Designing a nanobody against ribosomal protein bS20

The target is bacterial small ribosomal subunit protein bS20: MANIKSQIKRNRQNEKRRLRNRTVRGTARTAVNNARKVVETGKPESKEAVMKAISMLDKAAEKGVIHKNNAARRKSRLMKHLAALTGKSE

The starting nanobody, numbered sequentially along its chain, is: QVQLQESGGGLVQPGGSLRLSCAASGSGFRIIRTGWYRQTPGNQRELVATINRAGELRYADSLKGRFTISRENAENTVYLQMNSLKPEDTAIYYCKYAVAYSSDDFRGYWGQGTQVTVSS

A model of the two together, with the target as the first chain:
Amino acid sequence: MANIKSQIKRNRQNEKRRLRNRTVRGTARTAVNNARKVVETGKPESKEAVMKAISMLDKAAEKGVIHKNNAARRKSRLMKHLAALTGKSE
Amino acid sequence: QVQLQESGGGLVQPGGSLRLSCAASGSGFRIIRTGWYRQTPGNQRELVATINRAGELRYADSLKGRFTISRENAENTVYLQMNSLKPEDTAIYYCKYAVAYSSDDFRGYWGQGTQVTVSS
Repeated sequence: MANIKSQIKRNRQNEKRRLRNRTVRGTARTAVNNARKVVETGKPESKEAVMKAISMLDKAAEKGVIHKNNAARRKSRLMKHLAALTGKSE
Repeated sequence: QVQLQESGGGLVQPGGSLRLSCAASGSGFRIIRTGWYRQTPGNQRELVATINRAGELRYADSLKGRFTISRENAENTVYLQMNSLKPEDTAIYYCKYAVAYSSDDFRGYWGQGTQVTVSS
């Protein structure tokens, strides 16, 4: 039977992990939303915003906060939008 | 879905002027960015000018203020006013539209190209 001090420590560590995961997921979501907004304006900052969103999606997938398939789908869509904007269409 | 119709090219003497136009037809999309590019034989298409949805203009530095891009939103038409034309401006000029059908569906379309020839 675990003692009370051991339970308190585990609860604090679990809360810390939950907050960290929420921050990582939120940062990725914010970066993706920002990239979508900037691309829709057609501004030159679109490439930088897309690259930042891709970086945050990769970090979130590496930490297991989002599924790797979700990250891959979102990255692919952002890159297709950037390609349409920057001028190489087939 | 989107069809582009370019016009205004042709033969002109050095120092002359031409106005290119490019009208986009179709519906169900927002225009995100339009612009003009040009291409000479053996070279890649190079940027001439763009105008984005926010209204920001961009020009190739080599044009030294001789060209002006503008647009008419009511007719989905973009223009390129070319003044003080030089033989080195001889190229095929292409318009390009980047459009959005939805937040998840962006597409780029090229015009057919119009020849501009500057020669005496």

Every structure and outcome described here is a computational prediction rather than a measurement.

Q: What does A98L, in the binder's CDR3, do to the starting design?

A: The design is less likely to bind, by the model. Neither version settles into a reliable pose, so contacts cannot explain the difference. The starting design remains the running best.

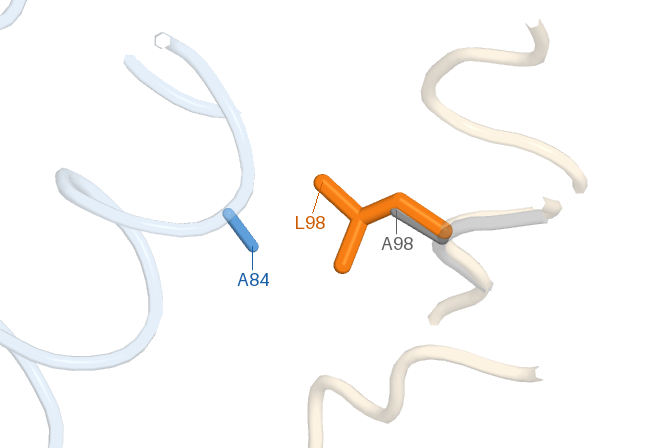
A98L near target A84, with the old binder laid onto the new pose; in close-ups, old side chains are gray, new ones orange and target residues blue. Dashes in these pictures mark polar contacts in a single prediction; the discussion ignores those that don't recur across predictions.

Q: What follows from R33N in CDR1 together with A54L in CDR2?

A: The modelled interface improves, and this becomes the running best. A defined pose emerges, with L54 packing against target T41 and K43, and N33 grazing target G42 and L85. Leucine offers more nonpolar surface than alanine, and dropping an arginine may suit this basic target, but the two effects cannot be separated.

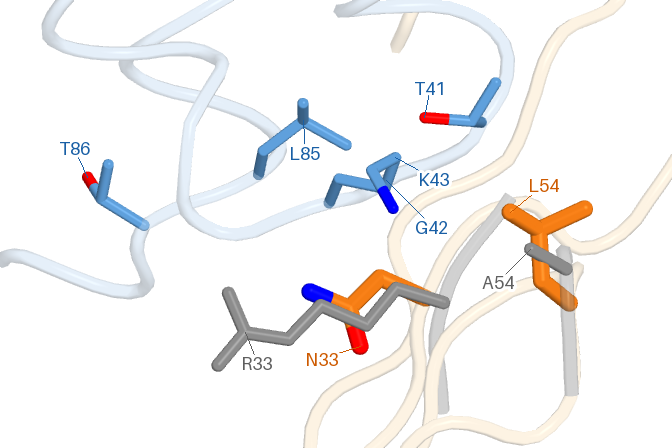
R33N and A54L beside target T41, G42, K43, L85 and T86.

Q: How does the binder respond to L54E with F106Y in CDR3?

A: The pair is expected to reduce affinity and is dropped. L54 had rested on target T41 and K43, and F106 on target V39, E40 and H81; now the pose is uncertain. A new charge or hydroxyl may disturb that packing.

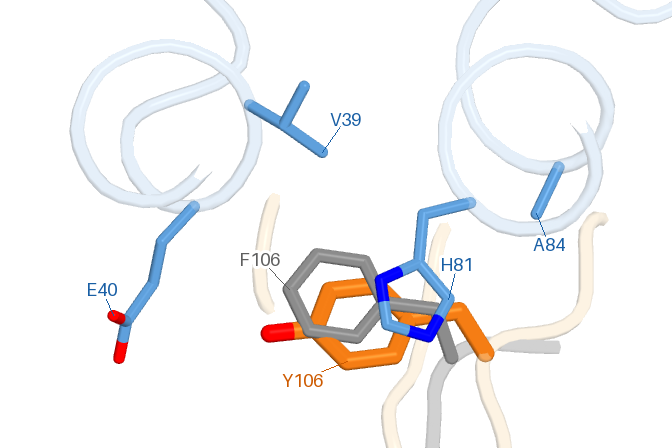
F106Y with target V39, E40, H81 and A84.

Q: What happens with K96I, at the base of CDR3?

A: Predicted affinity holds about level, and K96 stays. The lysine hydrogen-bonds to the backbone of target A84 and packs on G87. Isoleucine instead lies against target T86, while binder W110 gains a hydrogen bond to the G87 backbone, perhaps compensating.

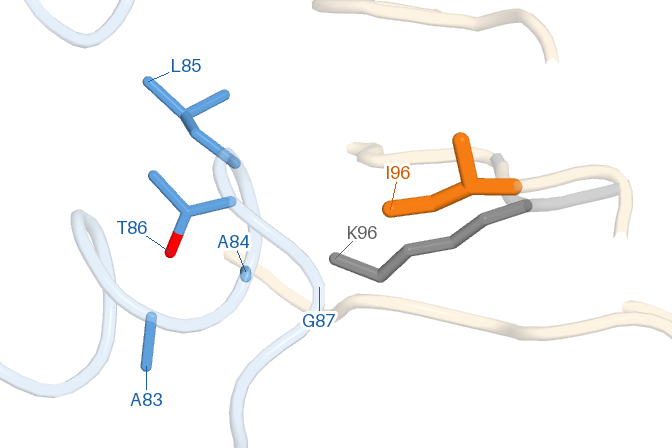
K96I beside target A83 through G87.

Q: What is the effect of R107Y in CDR3?

A: The modelled interface is essentially unchanged, so R107 is retained. Either side chain only brushes target A84. Elsewhere, binder S103 gains a hydrogen bond to target R36 and binder D104 packs on target R77, without a net benefit.

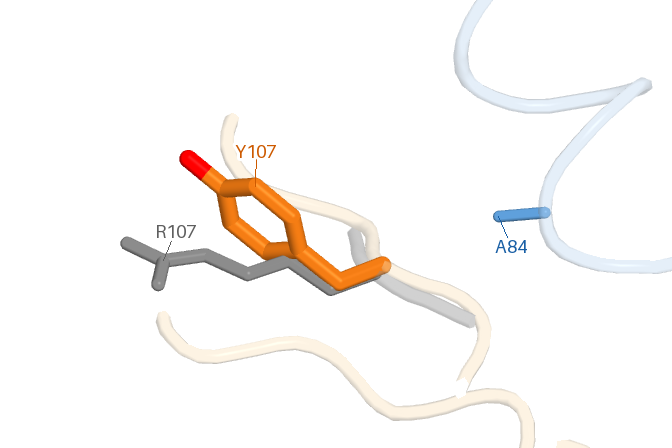
R107Y next to target A84.

Q: How does F106H fare?

A: It is expected to enhance affinity and joins the running best. Histidine gives up phenylalanine's contact with target V39 but still packs on E40 and H81, polar neighbors that may prefer a smaller, more polar ring. The S103 and D104 contacts of the previous step reappear, now with a salt bridge from binder D104 to target R77.

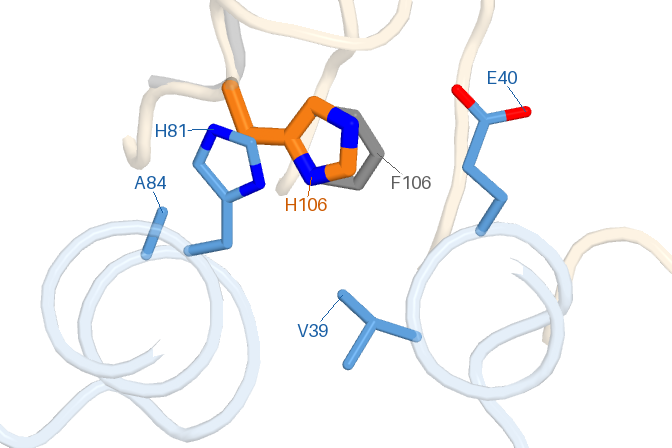
F106H among target V39, E40, H81 and A84.

Q: What comes of A100P and D104W, both in CDR3?

A: The design is far less likely to bind, by the model, and is discarded. A100 had only skimmed target E40, but D104 had formed salt bridges with target R36 and R77 and a hydrogen bond from its backbone to H81. No dependable pose remains. Proline may distort the loop, or tryptophan may be too bulky.

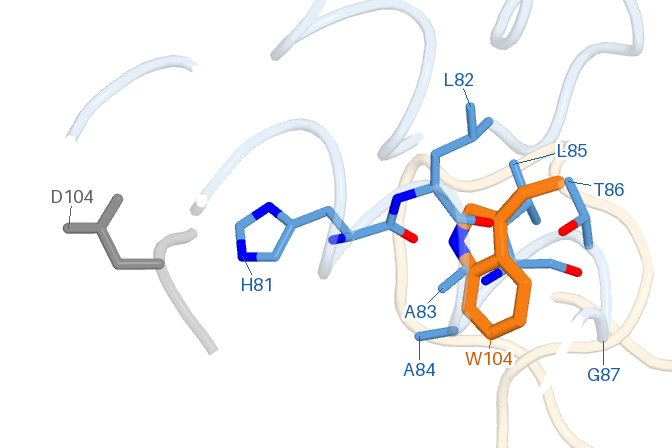
D104W with target H81 through G87, the variant laid onto the earlier design's pose.

Q: What do L54H and E56D do in CDR2?

A: The modelled interface deteriorates sharply, so neither is kept. H54 touches target T41 but loses leucine's packing on K43, and the shorter D56 scarcely reaches that lysine, with which E56 had formed a salt bridge. Binder R53 also loses its backbone hydrogen bond to T41, and CDR3 loses contacts with target R36 and R77. A loosened CDR2 may unsettle the wider interface.

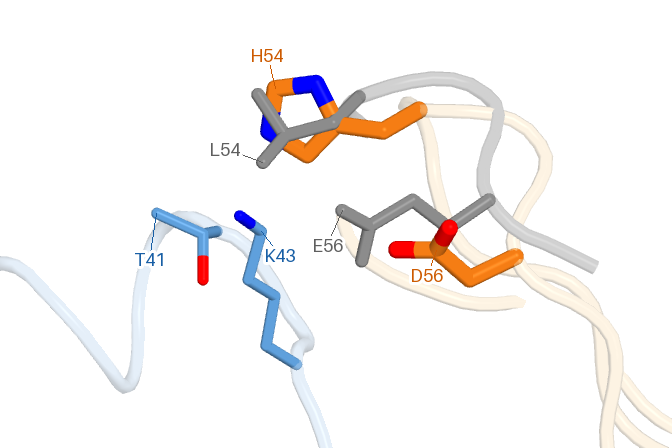
L54H and E56D facing target T41 and K43.

Q: What results from N33Q, R53K and G108S, spread across the CDRs?

A: Together they are expected to enhance affinity, and all enter the running best. The longer Q33 keeps the packing on target L85 and adds a hydrogen bond to its backbone. K53 holds target T41 as arginine did, and S108 packs on target A84, which glycine hardly met. Binder N52 now hydrogen-bonds to the backbone of target G42, framework Y37 packs on target K88, and framework R45 forms a salt bridge with target E90, although W110 leaves G87. No single mutation can claim the gain.

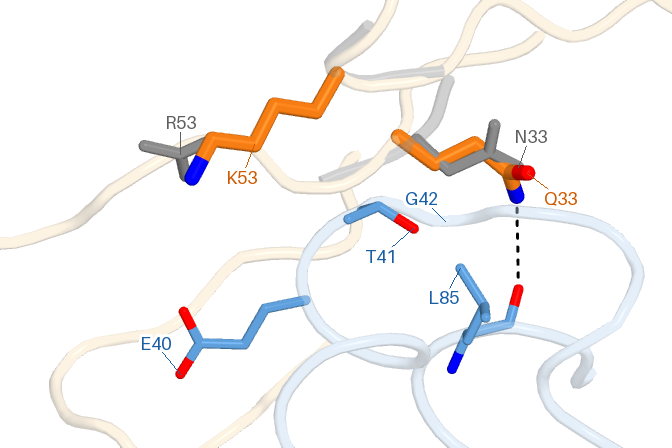
R53K and N33Q with target E40, T41, G42 and L85.

Q: What does D104Y change?

A: Expected affinity hardly moves, and D104 stays. Tyrosine trades the salt bridges for packing on target R36 and R77 and preserves the backbone hydrogen bond to target H81, while binder S103 loses its bond to R36. Aromatic rings can lie favorably against arginine, so the negative charge appears replaceable.

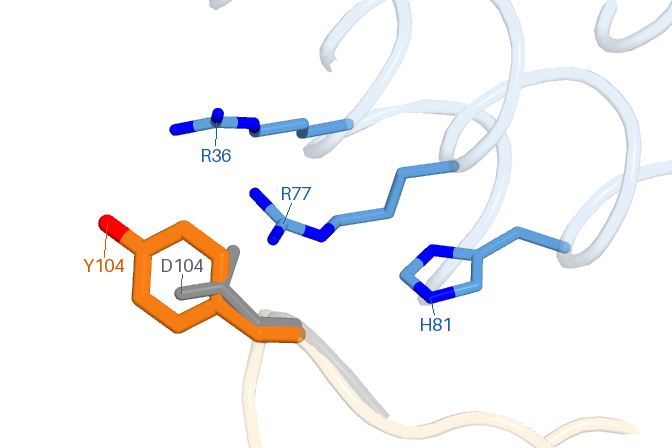
D104Y with target R36, R77 and H81.

Q: How do H106N and R107H perform together?

A: The model finds binding much less likely, and the running best stands. H106 had packed on target E40 and H81, with R107 just touching A84; the variant has no trustworthy pose. Losing the ring at 106 is a plausible cause, though it is not isolated.

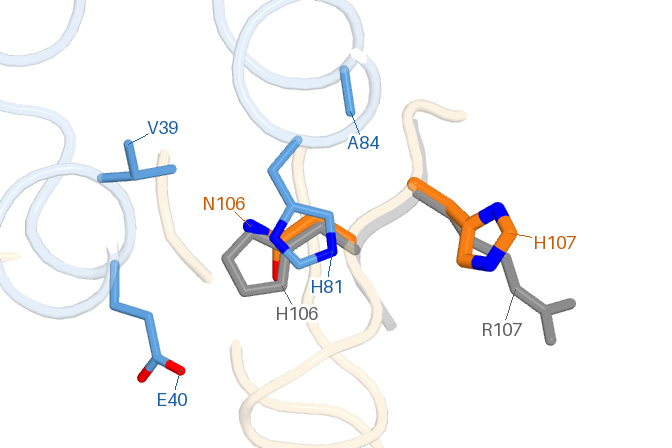
H106N and R107H near target V39, E40, H81 and A84, the variant laid onto the earlier design's pose.

Q: What is the outcome of L54V, S103A and R107V?

A: They are expected to reduce affinity greatly and are set aside. The shorter V54 keeps target K43 but loses T41. A103 lacks the hydroxyl that bonded to target R36, and V107, like arginine, only grazes target A84. Binder Y37 and A98 also lose their packing on target K88 and L85, and binder K96 swaps its hydrogen bond to target G87 for packing.

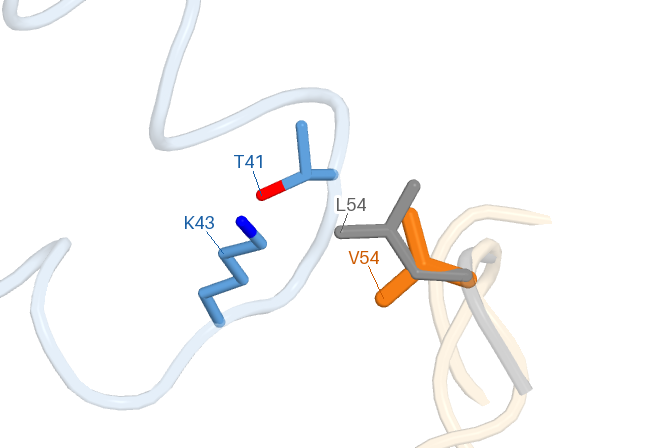
L54V beside target T41 and K43.

Q: Where do Q33T, K53G and L54F lead?

A: The modelled interface deteriorates severely, and all are rejected. The old residues had held target L85, T41 and K43; now the binder cannot be placed reliably. Threonine may be too short, glycine too flexible or phenylalanine too large.

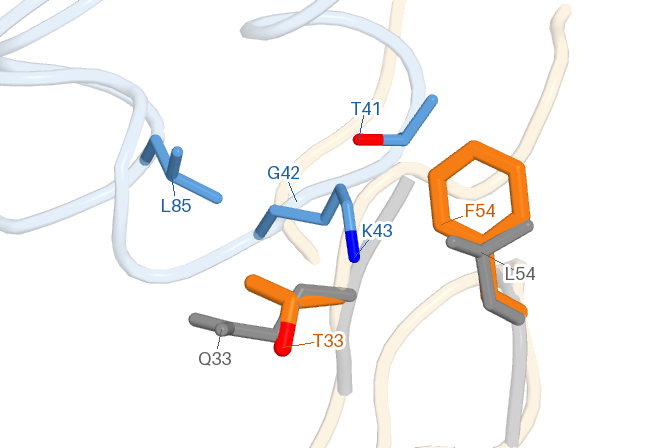
L54F and Q33T near target T41, G42, K43 and L85, the variant laid onto the earlier design's pose.

Q: What about S103Y, H106K and R107F?

A: Binding becomes far less likely, by the model, and none is carried forward. The pose is no longer defined, leaving no counterpart to S103's hydrogen bond with target R36 or H106's packing on target E40 and H81. Since tyrosine was tolerated at 107 earlier, the other two mutations are the likelier causes.

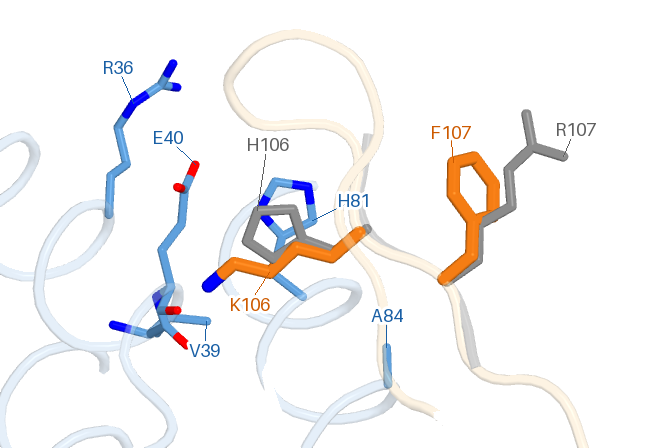
R107F and H106K near target R36, V39, E40, H81 and A84, the variant laid onto the earlier design's pose.

Q: What does S108T do?

A: It is expected to reduce affinity substantially, so S108 remains. Serine packs on target A84, whereas threonine hydrogen-bonds to its backbone, and binder W110 regains target G87. However, binder Q33 loses its hydrogen bond to target L85, and framework Y37 and R45 lose target K88 and E90. The extra methyl group may shift the binder, costing more than the new bond provides.

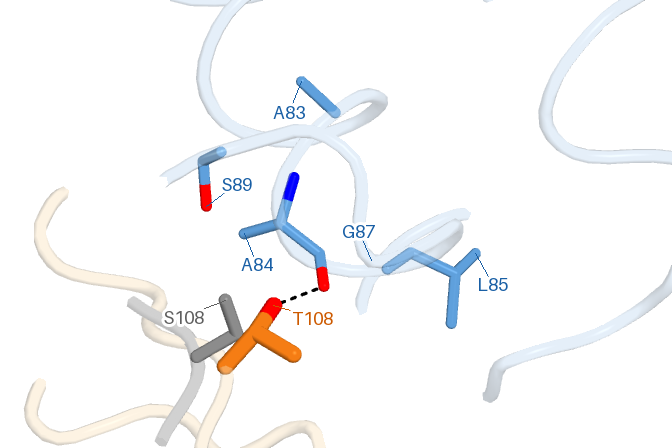
S108T with target A83, A84, L85, G87 and S89.

Q: How does the design fare with S102N, D104Y and H106F?

A: The modelled interface deteriorates markedly, and the running best is unchanged. S102 had brushed target E40, but N102 makes no lasting contact. Y104 packs only on target R77, and F106 again reaches target V39. Binder R30 loses its salt bridge with E40, Q33 its hydrogen bond to target L85, and Y37 its packing on target K88. D104Y was neutral alone, which points to the other mutations or the combination.

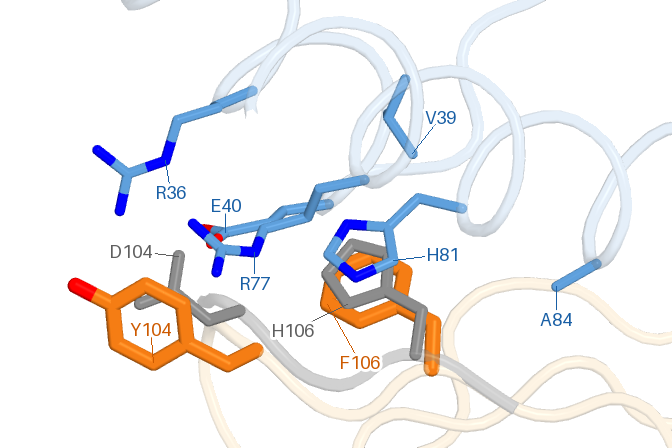
H106F and D104Y with target R36, V39, E40, R77, H81 and A84.

The best design overall carries R33Q, R53K, A54L, F106H and G108S. It is far more likely to bind than the start, by the model, although confidence in its interface is only moderate.

Its sequence is: QVQLQESGGGLVQPGGSLRLSCAASGSGFRIIQTGWYRQTPGNQRELVATINKLGELRYADSLKGRFTISRENAENTVYLQMNSLKPEDTAIYYCKYAVAYSSDDHRSYWGQGTQVTVSS

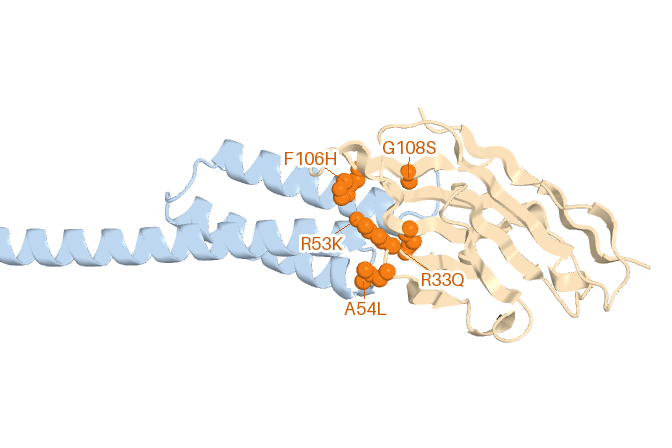
The final complex, with the target pale blue, the binder pale orange and side chains that differ from the start as orange spheres.

The predictions favor a binder that spans target R36 to K43 and R77 to E90, holding exposed backbone as well as side chains. Around target T41 to K43, they favor leucine packing at binder 54, with hydrogen bonds from N52 and the backbone of 53. Against target E40 and H81, histidine at 106 is preferred to phenylalanine, while binder R30 pairs with E40. The target's arginines R36 and R77 accept aspartate or tyrosine at 104, alongside serine at 103.

At target A84 to G87, the favored arrangement is glutamine at 33, a small serine at 108 and lysine at 96, though isoleucine was tolerated there earlier. Framework Y37, R45 and W110 cover the target's tail, K88 to E90.

The clearest thing to avoid is threonine at 108, and leucine at 98 also fared worse in the starting design. Replacing L54, removing the ring at 106, or introducing P100 and W104 is disfavored too, but that evidence comes only from combined mutations.